User: The target is adenine phosphoribosyltransferase: MFKLDLKRFIRDIPDFPQKGIVFRDITPLLRNQEAFKEAIDRMCELVFDREFDLVVAPEARGFILGAAMAYKLGKGFVPVRKPGKLPYKTVYEEYQLEYGTEQLHIHEDAIEKGQKVLIVDDVLATGGTAEALIRLVKKLGGEVVSLAFLVELSYLEPRKRLEGYDVKTLIVY

The starting minibinder is: SKEEQLAEAKGKWQKIYVEALYDMETQRDSNPGGGGLTPAQRAKFTSIFDEATAAYEKRKAEILQ

Where do they meet?

Model: The binder's first helix lies across target loops around P17, K82, Y99 and T126, also reaching target F23 and L156. Its second helix touches target Y99 and E102. All structures and binding outcomes here are computed, not measured. Each step makes a swap in the template, the best design so far.

User: What does G11L do?

Model: It is predicted to be very helpful, and becomes the template. Glycine at this first-helix position has no lasting contact, whereas leucine rests against target L156. Added hydrophobic contact and leucine's greater preference for helices may both contribute.

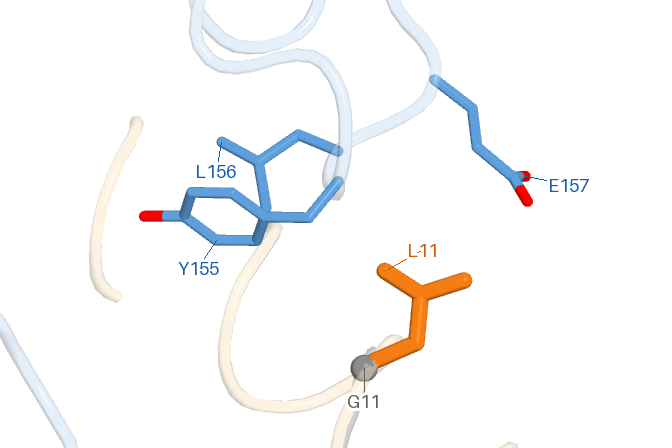
G11L near target Y155, L156 and E157, with the old residue gray, the new one orange and target residues blue. Only one of the repeated predictions is pictured each time, with dashes for its possible hydrogen bonds; the text follows the consensus of the predictions, so the two can differ.

User: And K44I, on the second helix?

Model: This is expected to be a weaker binder, so K44 stays. Lysine forms a salt bridge with target E102, while isoleucine finds no steady partner. The missing charge pair probably explains the loss.

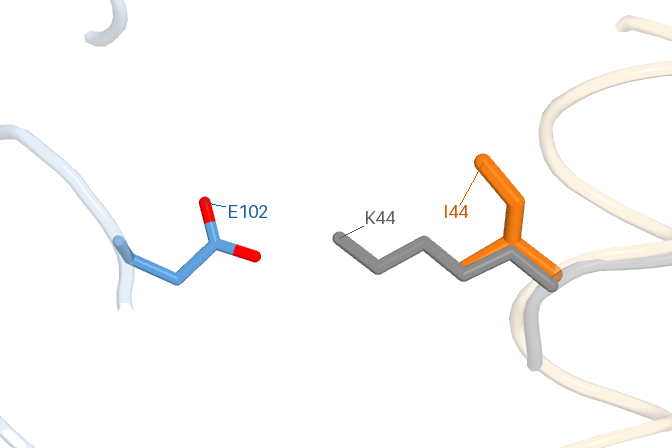
K44I beside target E102.

User: What about K15M?

Model: The swap is predicted to be harmful and is dropped. Lysine lies against target E98, T126 and L156; methionine keeps E98 and T126 but leaves L156. Losing that contact or the polar tip may matter, though neighboring contacts also rearrange.

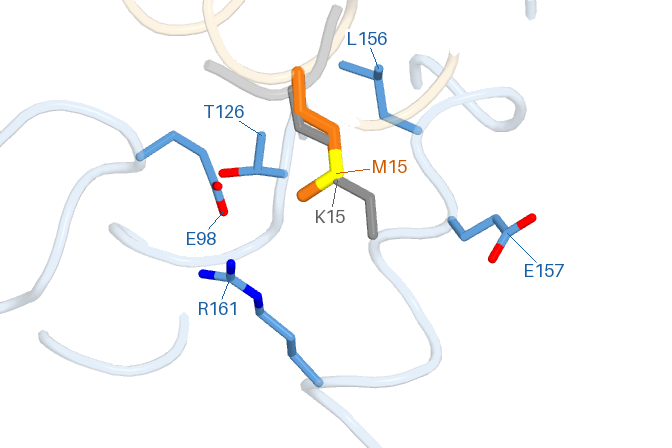
K15M among target E98, T126 and L156.

User: How does F45Y fare?

Model: It is expected to give a stronger binder, and joins the template. On the second helix, phenylalanine only grazes target Y99, and tyrosine just brushes target K82. Elsewhere, binder K15 gains a salt bridge to target E157. The benefit may be indirect, since tyrosine's own contacts hardly explain it.

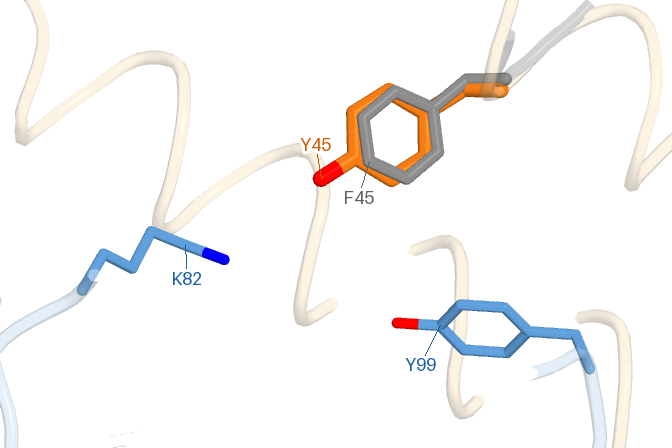
F45Y with target K82 and Y99.

User: What happens with Y22Q?

Model: A much weaker binder is expected, so the template keeps Y22. Tyrosine sits against target F23, V123 and L153 and hydrogen-bonds to the backbone of target R24. Glutamine merely skims target V123 and A125, suggesting that this hydrophobic patch needs a large ring to fill it.

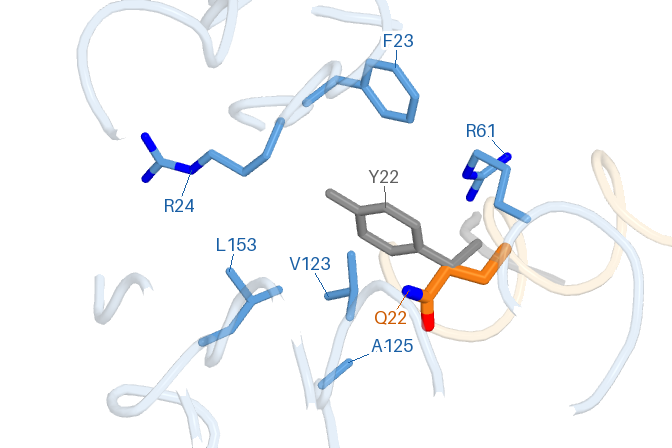
Y22Q among target F23, R24, V123, A125 and L153.

User: And T53N?

Model: This step is predicted to be harmless but no help, and T53 remains. Either small polar side chain hydrogen-bonds from the second helix to target Q18, which likely makes them interchangeable.

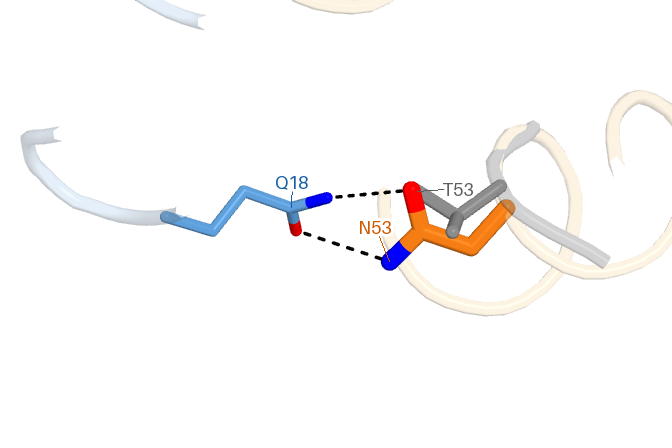
T53N beside target Q18.

User: What does reversing a charge with D23K do?

Model: It is predicted to be very harmful and is set aside. Aspartate makes a salt bridge with target K82 and a hydrogen bond to target Y99, despite the like charge of target E102 nearby. Lysine instead touches target L97 and hydrogen-bonds to target Y95 and T129. These apparently cannot replace an acid paired with K82.

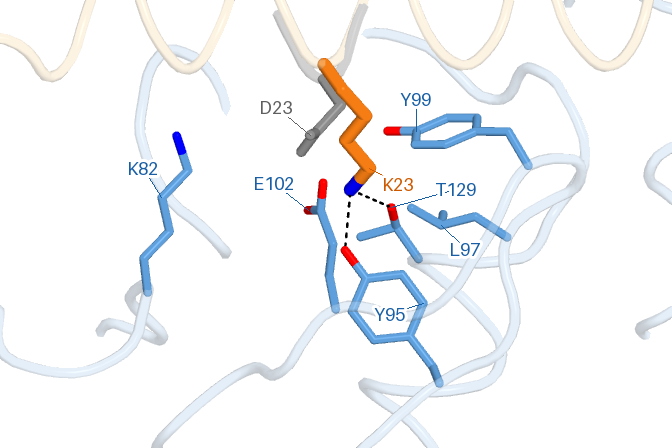
D23K with target K82, Y95, L97, Y99, E102 and T129.

User: How about T26Y?

Model: The variant is expected to be a far weaker binder, so T26 stays. Threonine touches target E59 and K82; tyrosine keeps both and adds target L104. The contacts alone don't explain the loss, though a rigid, bulky ring may fit poorly here.

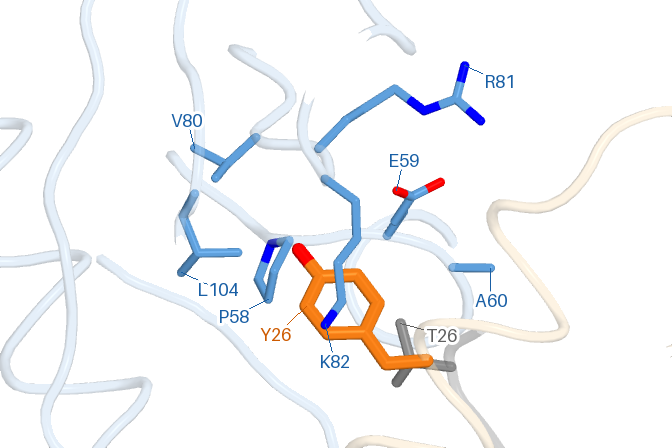
T26Y near target E59, K82 and L104.

User: And E19L?

Model: That swap is predicted to be very harmful and is not kept. Glutamate nestles among target L97, E98, Y99 and T126, hydrogen-bonding to T126 and the E98 backbone. Leucine retains only the L97 contact, and binder D23 also loses its bond to target Y99. The site seems to need hydrogen-bond acceptors, which leucine's side chain lacks.

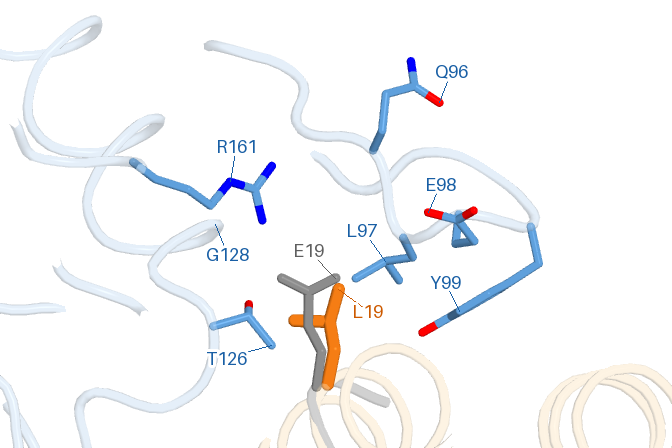
E19L among target L97, E98, Y99 and T126.

User: What about D23Q?

Model: A much weaker binder is expected, leaving the template unchanged. Glutamine touches target L97 and E102 and bonds to the backbone of target Y99, but the salt bridge to target K82 disappears and the binder shifts. With neutral and positive replacements both faring badly, the negative charge looks important.

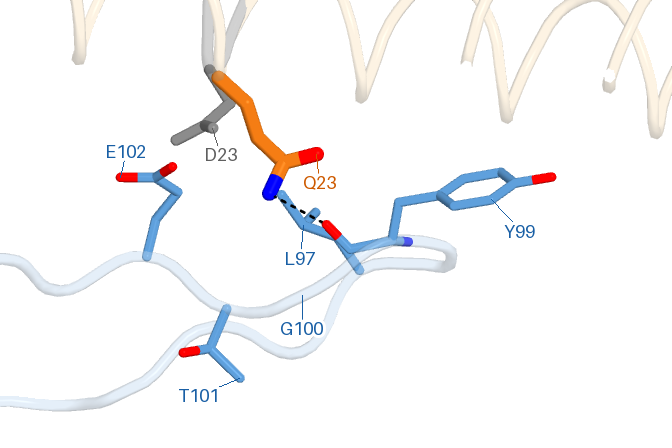
D23Q near target L97, Y99 and E102, with the old binder laid onto the new pose.

User: What does Y17V do?

Model: It is predicted to be helpful and is carried forward. Valine keeps tyrosine's contacts with target P17 and I21 but gives up target Q18, hydrogen bond included. Meanwhile, binder L21 and M24 reach target F16, and binder F49 reaches target P17. The smaller side chain may let this loop settle closer, outweighing both that loss and the broken salt bridge between binder K15 and target E157.

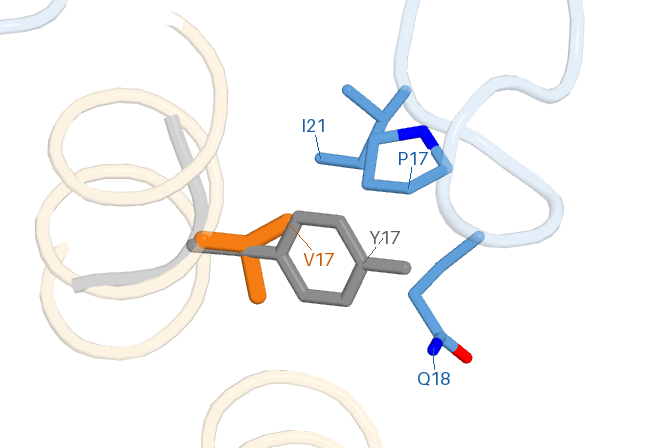
Y17V beside target P17, Q18 and I21.

User: And K15Q?

Model: Predicted binding is about the same, so K15 stays. Glutamine loses lysine's contact with target E98 but still touches target T126 and L156, adding a hydrogen bond to the L156 backbone. A positive charge therefore seems dispensable here.

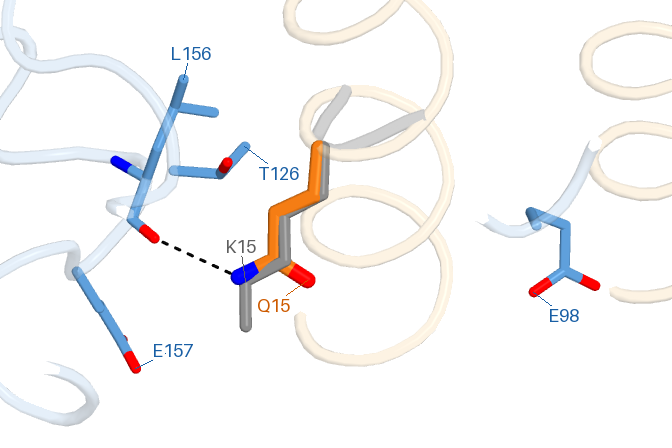
K15Q with target E98, T126 and L156.

User: How does T26Q fare?

Model: This step is predicted to be harmless, without displacing the template. Glutamine trades threonine's contacts with target E59 and K82 for hydrogen bonds to target D122 and the backbone of target A60 and R61. A flexible polar chain apparently fits where tyrosine struggles.

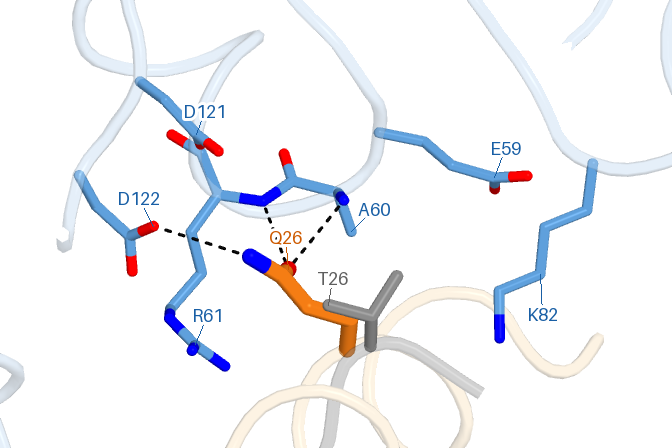
T26Q among target E59, A60, R61, K82 and D122.

User: What happens with I16F?

Model: It is expected to make a weaker binder, so I16 remains. Isoleucine touches target E98, and phenylalanine adds target Y99. However, binder K15 loses contact with E98 and binder E19 with Y99, so the ring may gain its place at its neighbors' expense.

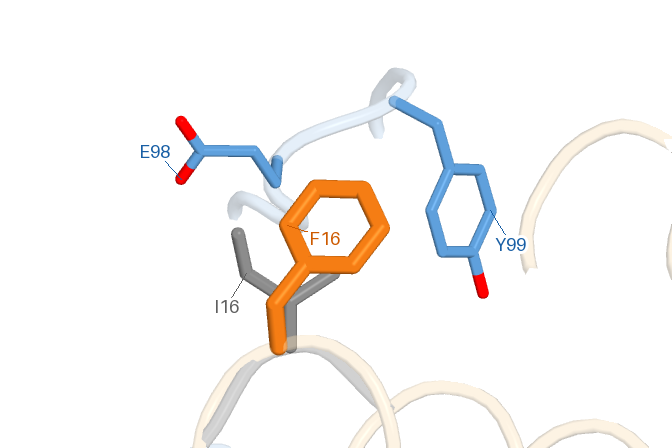
I16F beside target E98 and Y99.

User: And S30T?

Model: The swap is predicted to be neutral and is not adopted. Both residues hydrogen-bond to target K85, while serine's hydrogen bond to target E59 becomes simple packing with threonine. Keeping the hold on K85 may be enough.

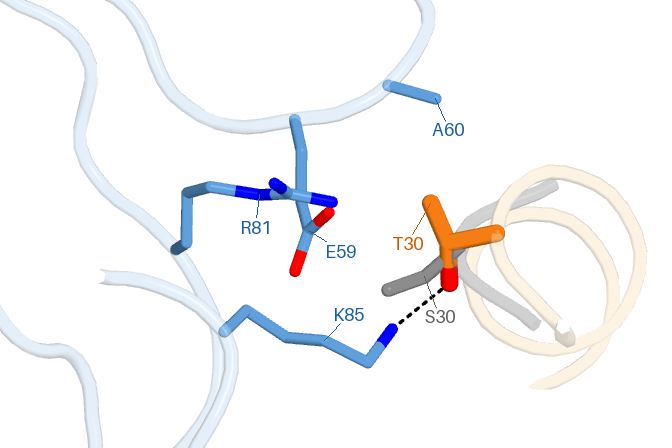
S30T near target E59 and K85.

User: What about K15R?

Model: An equally strong binder is expected, and lysine stays. Arginine preserves the contacts with target E98, T126 and L156, adding a salt bridge to E98 and a hydrogen bond to the L156 backbone. Repulsion from nearby target R161 may cancel those gains.

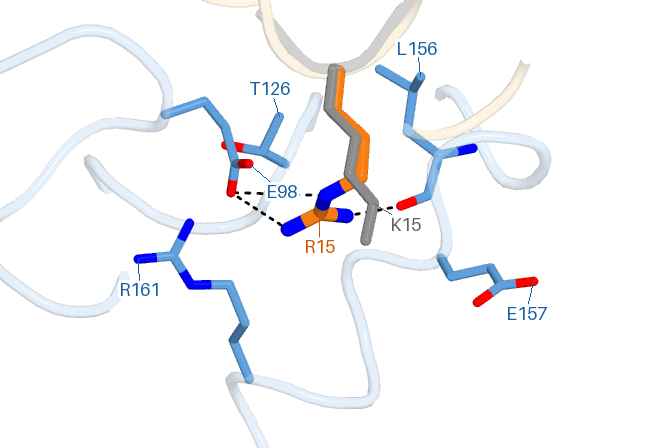
K15R among target E98, T126, L156 and R161.

User: What does Q14E do?

Model: It is predicted to be harmless, with no gain, so Q14 remains. Glutamine and glutamate both lean on target Y155, suggesting that this contact is indifferent to the added charge.

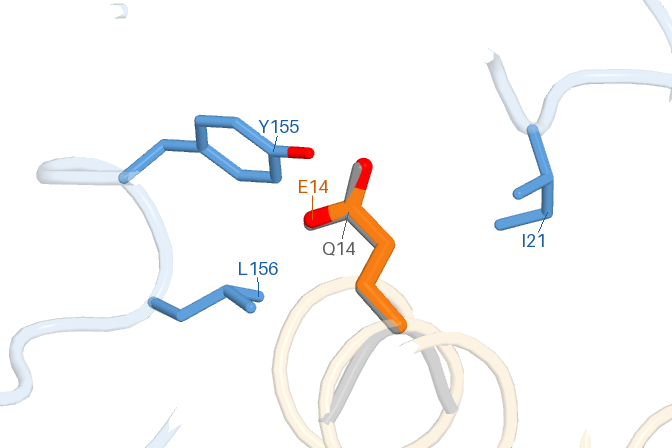
Q14E near target I21, Y155 and L156.

User: Which design is best overall?

Model: The G11L/Y17V/F45Y variant, which is expected to be a much stronger binder than the start. Its sequence is: SKEEQLAEAKLKWQKIVVEALYDMETQRDSNPGGGGLTPAQRAKYTSIFDEATAAYEKRKAEILQ

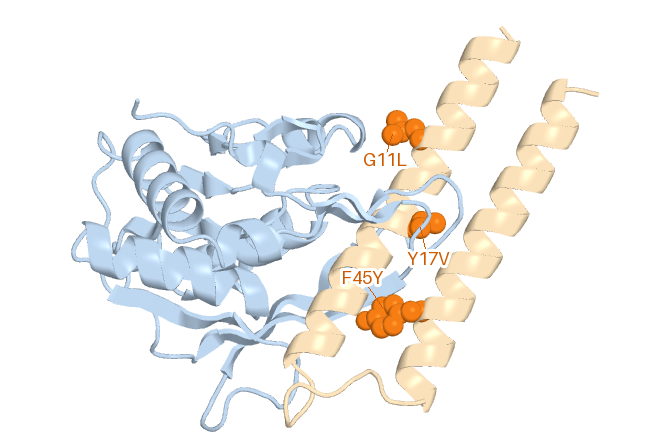
The whole final complex, with the target pale blue, the binder pale orange and the G11L/Y17V/F45Y side chains as orange spheres.

User: What does this target want from a binder?

Model: The predictions favor a first helix anchored by E19, Y22 and D23. Position 19 suits a hydrogen-bond acceptor for target T126 and the backbone of target E98. Position 22 suits an aromatic ring against target F23, V123 and L153, and position 23 an acid facing target K82.

Around these, they favor leucine at binder position 11 against target L156, compact valine at 17 beside the target's P17 loop, lysine at 44 opposite target E102 and, for less clear reasons, tyrosine at 45. Binder position 15 does best with a long, polar-tipped side chain reaching target L156, while 14, 30 and 53 tolerate similar polar residues and 26 accepts threonine or glutamine.

The predictions argue against giving up the anchors' contacts, placing hydrophobic residues at 15 or 44, and adding bulky rings at 16 or 26, even when those rings touch more of the target.